Interviewer: The target is beta-L-arabinobiosidase (hypBA2) from Bifidobacterium longum subsp. longum: TNVDSASKSTTNVAKDADVTGTTYAEKDTNYPAKNAVDGKTVMESFWGTKGSENKTDTLNIKFKDGKQKIDDIRLYFYQSSSSQTISGYAEPANYKLEYQKDDGTWAPIADQVRTPNYAGANYNRIQFTPVETTTIRVTFTPQAGMAVGVKEIEAYNT

The starting antibody Fv, numbered sequentially along each chain, is: VH: QVQLVQSGAEVKKPGASVKVSCKAFGYTFTDYHMHWVRQAPGQGLEWVGWIQPLSGNTNYAQKFQGRVTMTRDTSISTAYMELSRLRSDDTAVYYCARIWHATDAFDIWGQGTMVTVSS VL: DIQMTQSPSSVSASVGDRVTIACRASESISLYLNWYQQRPGKAPQLLIYAASRLQSGVPSRFSGSGSGTDFTLTINSLQPEDFATYYCQQSWTYPETFGGGTKLEIK

This is the structural model for those sequences.
Amino acid sequence: TNVDSASKSTTNVAKDADVTGTTYAEKDTNYPAKNAVDGKTVMESFWGTKGSENKTDTLNIKFKDGKQKIDDIRLYFYQSSSSQTISGYAEPANYKLEYQKDDGTWAPIADQVRTPNYAGANYNRIQFTPVETTTIRVTFTPQAGMAVGVKEIEAYNT
Amino acid sequence: QVQLVQSGAEVKKPGASVKVSCKAFGYTFTDYHMHWVRQAPGQGLEWVGWIQPLSGNTNYAQKFQGRVTMTRDTSISTAYMELSRLRSDDTAVYYCARIWHATDAFDIWGQGTMVTVSS
Amino acid sequence: DIQMTQSPSSVSASVGDRVTIACRASESISLYLNWYQQRPGKAPQLLIYAASRLQSGVPSRFSGSGSGTDFTLTINSLQPEDFATYYCQQSWTYPETFGGGTKLEIK
Repeated sequence: TNVDSASKSTTNVAKDADVTGTTYAEKDTNYPAKNAVDGKTVMESFWGTKGSENKTDTLNIKFKDGKQKIDDIRLYFYQSSSSQTISGYAEPANYKLEYQKDDGTWAPIADQVRTPNYAGANYNRIQFTPVETTTIRVTFTPQAGMAVGVKEIEAYNT
Repeated sequence: QVQLVQSGAEVKKPGASVKVSCKAFGYTFTDYHMHWVRQAPGQGLEWVGWIQPLSGNTNYAQKFQGRVTMTRDTSISTAYMELSRLRSDDTAVYYCARIWHATDAFDIWGQGTMVTVSS
Repeated sequence: DIQMTQSPSSVSASVGDRVTIACRASESISLYLNWYQQRPGKAPQLLIYAASRLQSGVPSRFSGSGSGTDFTLTINSLQPEDFATYYCQQSWTYPETFGGGTKLEIK
């Protein structure tokens, strides 16, 4: 990272994170959870929930370098198009962002500013009052008849 | 001032339809889901569904599926809820409420619209 | 659907009293539990979100606690304006569901 302390914002601490604990993981899908943290936002590199019987699915992100201070999360969704063989994906109807407290319990990230405020079709930026945590998770409610694809989740200290 | 202002009370016969409006002031209408919640006289609160104003996407409680239609007009920042084939047990105050997705809570409520269905 | 059970359904109390209202979810909702106050003839108003966080403008005599399935609203030192009906509501998943309400009446 090439910053003084006032401008440190270029390190994505979620890249190559441990995704163990993700509810519909690679064993149940052709699009495994690690695709959401591989640093790629291309259409074939996403975590996909198609086939999941769960009402919601949760992507779990344990930072590789331990506890991090973060205030900025970016979510990139995969959307199916008519020209693609990969079908049935759209942005979720809702997503919930939580961080793990030091005592191991989970708390919502309560002071969020979302851009856009609802789940946008591709890029979503979520800014919030900084939290210090080892682990974040995102729980997705799909739109009716659709599955959720996450191309990437990024986390920054901006 | 952020507020939601609803249309006035309605008296309807069984079998008719009602369309309630909810106009948003003081915030960007298309940035938030709009939810509808009703309350029968002397009873608790019951979720009806939501509309996302930008896309027009909706999600309805199963109880209302097939009878409720939620729409909006973004040019006048107004959401609508239409309930068809009314029955006497649809008599209730109907509220619109904005959800703040950061908290997933209803932070702003309209004043309510009384819909009375009388035989 | 997640069912929300509130208790008691009503409580009679005096100005200055401490009142505790319970809310239980039929399955875990993490901290996605909100509390609303509804005065007679008025729309509900948000009091507490995320189980324990006070909405802007809400007096500090209101507090919330709990996680998972068991939640509590506490009102310390009741004031005349606090006599109302209180609802909990889960915002974990659709349909978002409400408790049956607790009517707080002046003794």

Designer: None of these binders has been made or assayed; structures and outcomes alike are predictions.

Interviewer: The first candidate is VL S30N, at a CDR-L1 serine that hydrogen-bonds to target E98. What happens?

Designer: Predicted affinity is essentially unchanged, so the start remains the incumbent. Asparagine makes the same bond, apparently an even trade.

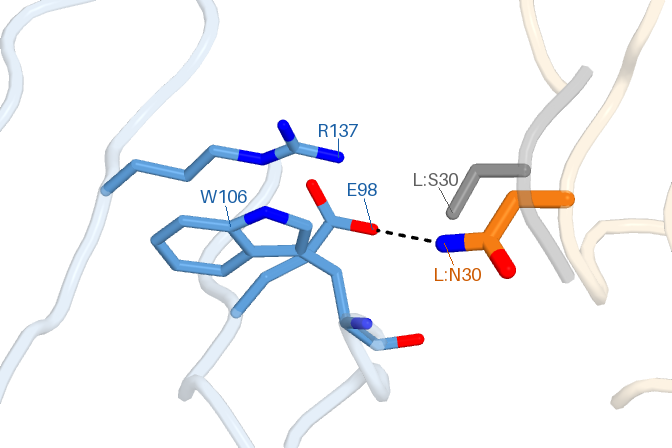
VL S30N, with the old side chain gray, the new one orange, and target E98, W106 and R137 blue. In every panel, a dashed line is a polar contact in that particular model; some don't hold up in repeat predictions, and the text doesn't count them.

Interviewer: VL W92, in CDR-L3, lies against target K96 and T139. What about W92M?

Designer: Predicted affinity is far lower. The antibody cannot be placed reliably, which suggests the broad ring gives support that flexible methionine cannot.

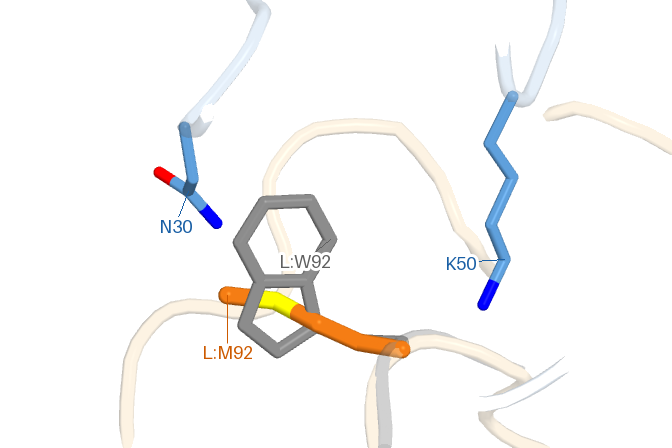
VL W92M, the old binder overlaid on the new pose, with target N30 and K50.

Interviewer: VL E96, in the same loop, has no persistent target contact. How does E96F fare?

Designer: It lowers predicted affinity. Phenylalanine finds no partner either, and although VH gains contacts, VL Y32 loses target E98 and VL W92 loses target T139, which may be the cost.

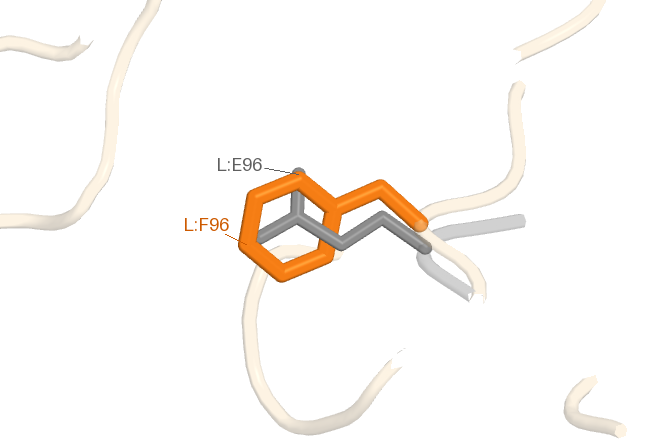
VL E96F, with no target residue near enough to draw.

Interviewer: And VL E96Y, at that same unengaged glutamate?

Designer: Predicted affinity is higher, making this the incumbent. Tyrosine hydrogen-bonds to target N94 and K96, and VL Y94 also bonds to target N94, though a salt bridge elsewhere goes. Since phenylalanine offers the same ring, the hydroxyl probably makes the difference.

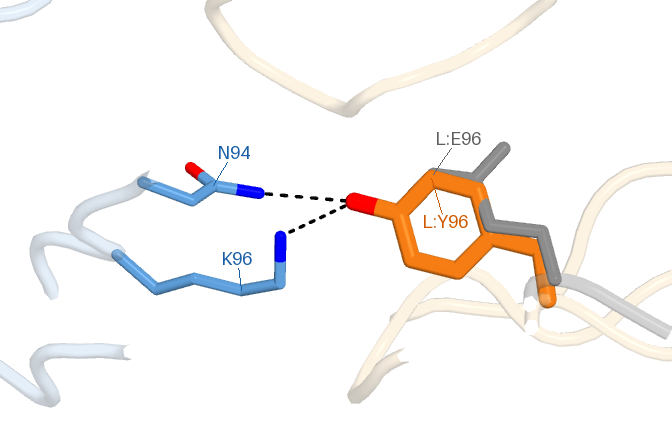
VL E96Y with target N94 and K96.

Interviewer: What if VL Y96N replaces that tyrosine, with its bonds to target N94 and K96?

Designer: Predicted affinity comes out lower, so tyrosine stays. Asparagine holds neither bond; it is polar, but presumably too short to reach.

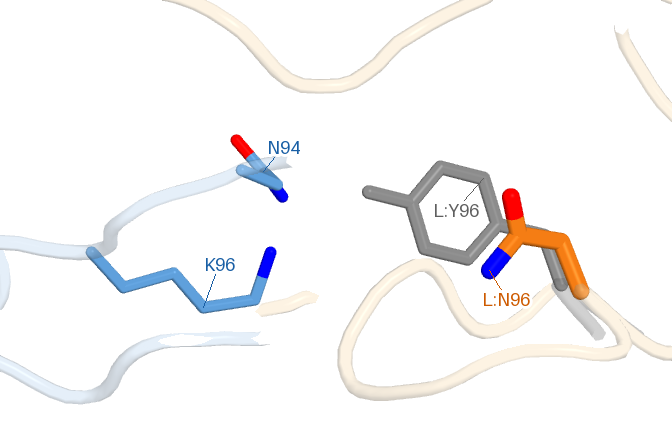
VL Y96N with target N94 and K96.

Interviewer: In CDR-H2, VH L54 rests against target Y118. What does L54D do?

Designer: It leaves predicted affinity about level and is not kept. Aspartate hydrogen-bonds to target Y118, perhaps just offsetting the lost packing.

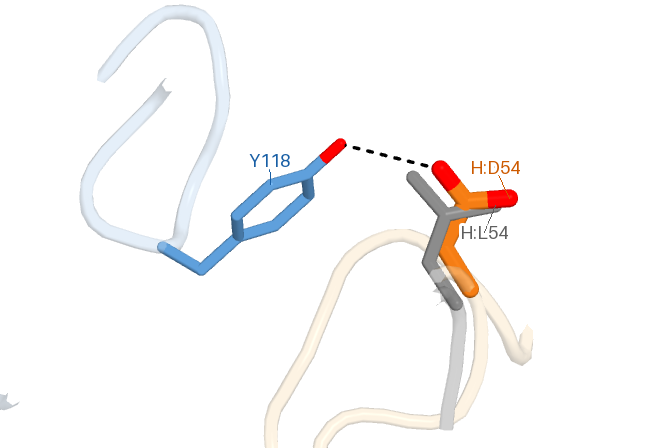
VH L54D with target Y118.

Interviewer: And VH L54N, for the same leucine on target Y118?

Designer: This candidate has higher predicted affinity and becomes the incumbent. Asparagine both hydrogen-bonds to the tyrosine and sits against it. The neutral amide seems to combine what leucine and aspartate offer separately.

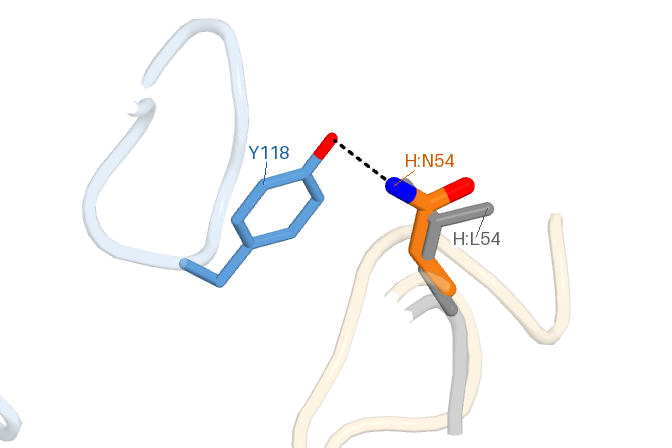
VH L54N with target Y118.

Interviewer: VH W100, in CDR-H3, only grazes target A110 and Q112. What comes of W100L?

Designer: Predicted affinity is similar, and the incumbent stands. Leucine makes no lasting contact. VL R53 gains a salt bridge to target D111 while VH N54 loses target Y118, shifts that may cancel.

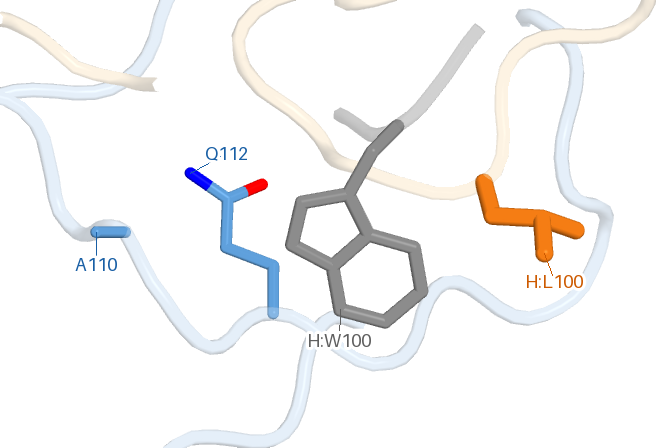
VH W100L with target A110 and Q112.

Interviewer: VL S30 now just brushes target E98 and W106. How about S30M?

Designer: Predicted affinity hardly moves, so serine remains. Methionine only skims target R137, probably too lightly to matter.

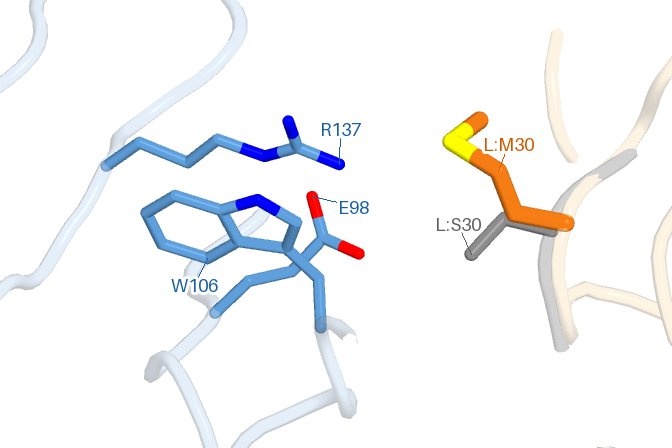
VL S30M with target E98, W106 and R137.

Interviewer: VL Y32, in CDR-L1, presses against target K96, E98 and P108. What follows from Y32R?

Designer: Much lower predicted affinity, with no dependable binding pose. Arginine might seem a partner for the glutamate, but it removes an aromatic surface and brings positive charge near the lysine; either could be responsible.

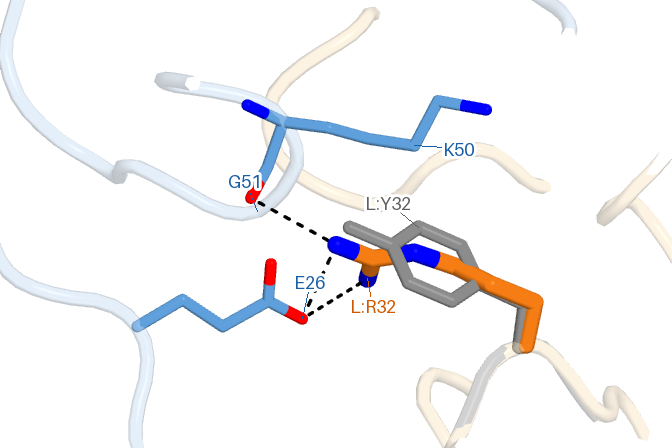
VL Y32R, the old binder overlaid on the new pose, with target E26, K50 and G51.

Interviewer: Back at VL S30, with its faint touch on target E98 and W106, what does S30W give?

Designer: Slightly higher predicted affinity, and a new incumbent. Tryptophan settles against target W106 and R137. Its large ring plausibly covers surface that serine, asparagine and methionine cannot.

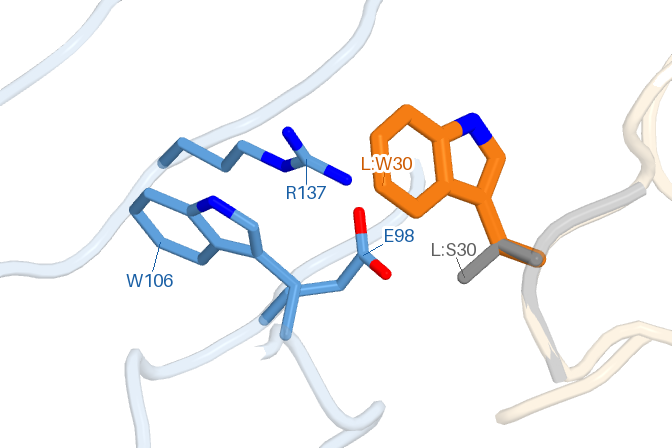
VL S30W with target E98, W106 and R137.

Interviewer: The next candidate pairs VH T103W with VL P95W. The CDR-H3 threonine leans on target P108, and the CDR-L3 proline scarcely reaches target K55. What is the result?

Designer: Together they leave predicted affinity about the same, and neither is kept. VH W103 still meets target P108 and VL W95 meets target T141, but VH N54 loses target Y118 as neighbours gain contacts. The effects of the two changes cannot be separated.

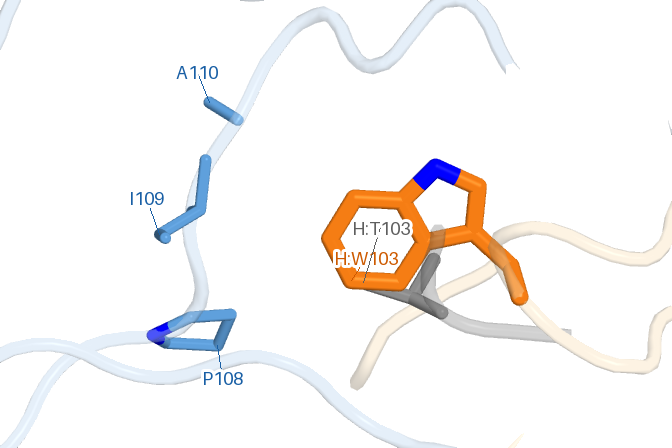
VH T103W with target P108, I109 and A110.

Interviewer: VH W100 has no consistent target contact in this incumbent. What about W100T?

Designer: Predicted affinity is higher, so the change is carried forward. Threonine also stays off the target, while VL W92 gains a backbone hydrogen bond to target K96. A small polar residue may suit the loop better than tryptophan or leucine, but the contacts do not establish why.

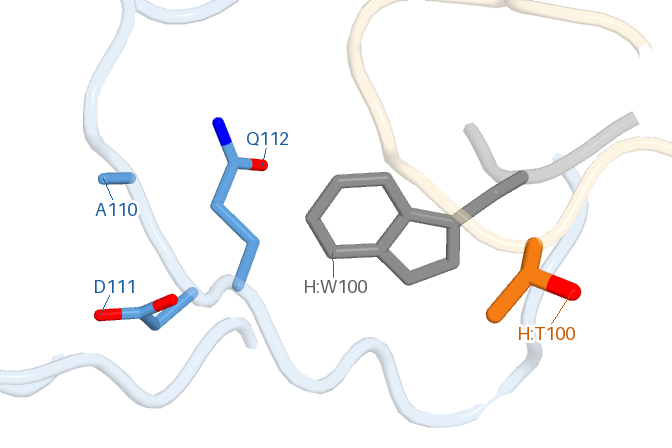
VH W100T with target A110, D111 and Q112.

Interviewer: VL L31, in CDR-L1, nestles against target A107 and P108. How does L31W compare?

Designer: Predicted affinity is far lower, so leucine stays. Tryptophan keeps both partners and adds target E98 and W106, yet VL Y32 loses target E98, VH T103 loses target P108, and VH N54 loses its bond to target Y118. The bulk may unsettle the surrounding fit.

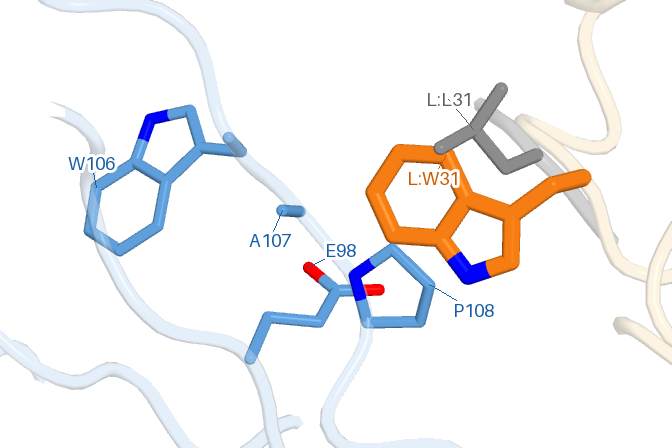
VL L31W with target E98, W106, A107 and P108.

Interviewer: VH N59, in CDR-H2, makes marginal contact with target A93. And N59V?

Designer: There is no appreciable difference in predicted affinity, and the incumbent holds. Valine touches that alanine just as lightly, suggesting neither side chain contributes much.

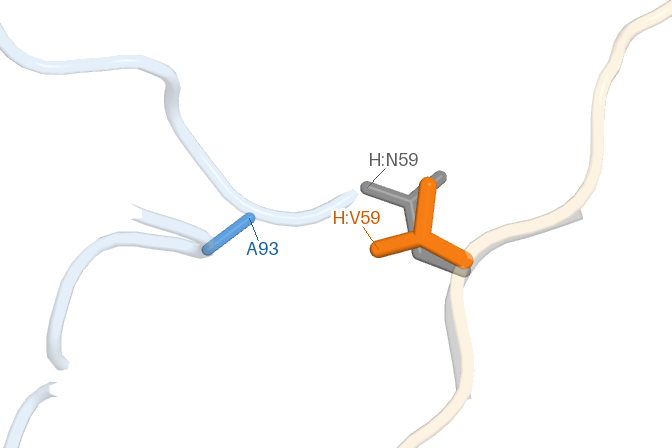
VH N59V with target A93.

Interviewer: Which design is best overall?

Designer: The one carrying VH L54N and W100T with VL S30W and E96Y. Its predicted affinity is far higher than the start's, and its interface is modelled with confidence.

Its sequence is: VH: QVQLVQSGAEVKKPGASVKVSCKAFGYTFTDYHMHWVRQAPGQGLEWVGWIQPNSGNTNYAQKFQGRVTMTRDTSISTAYMELSRLRSDDTAVYYCARITHATDAFDIWGQGTMVTVSS VL: DIQMTQSPSSVSASVGDRVTIACRASESIWLYLNWYQQRPGKAPQLLIYAASRLQSGVPSRFSGSGSGTDFTLTINSLQPEDFATYYCQQSWTYPYTFGGGTKLEIK

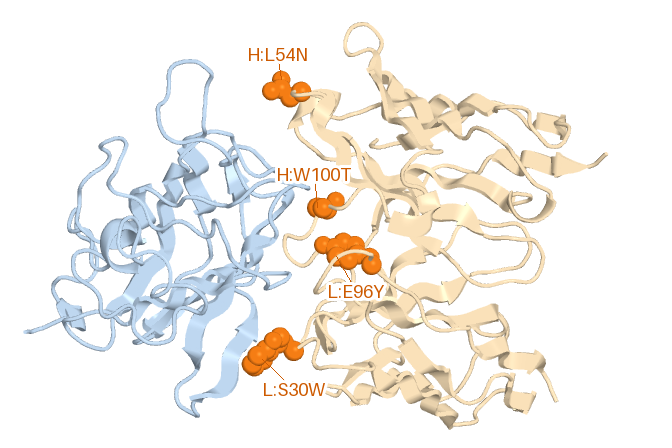
The final complex, target pale blue and binder pale orange, with side chains that differ from the start as orange spheres.

Interviewer: What does this target want from a binder?

Designer: The predictions favor aromatic residues around target K96: VL Y32 and W92 for packing, and VL Y96 for a hydroxyl that reaches target N94 and K96. They also favor a neutral amide at VH 54 beside target Y118, threonine at VH 100, leucine at VL 31 against target A107 and P108, and, modestly, tryptophan at VL 30 against target R137.

They argue against methionine at VL 92, arginine at VL 32, and side chains at VL 96 that lack tyrosine's reach or hydroxyl. Bulk needs the right position: the tryptophan that suits VL 30 sharply lowers predicted affinity at VL 31, despite the extra contacts it makes there.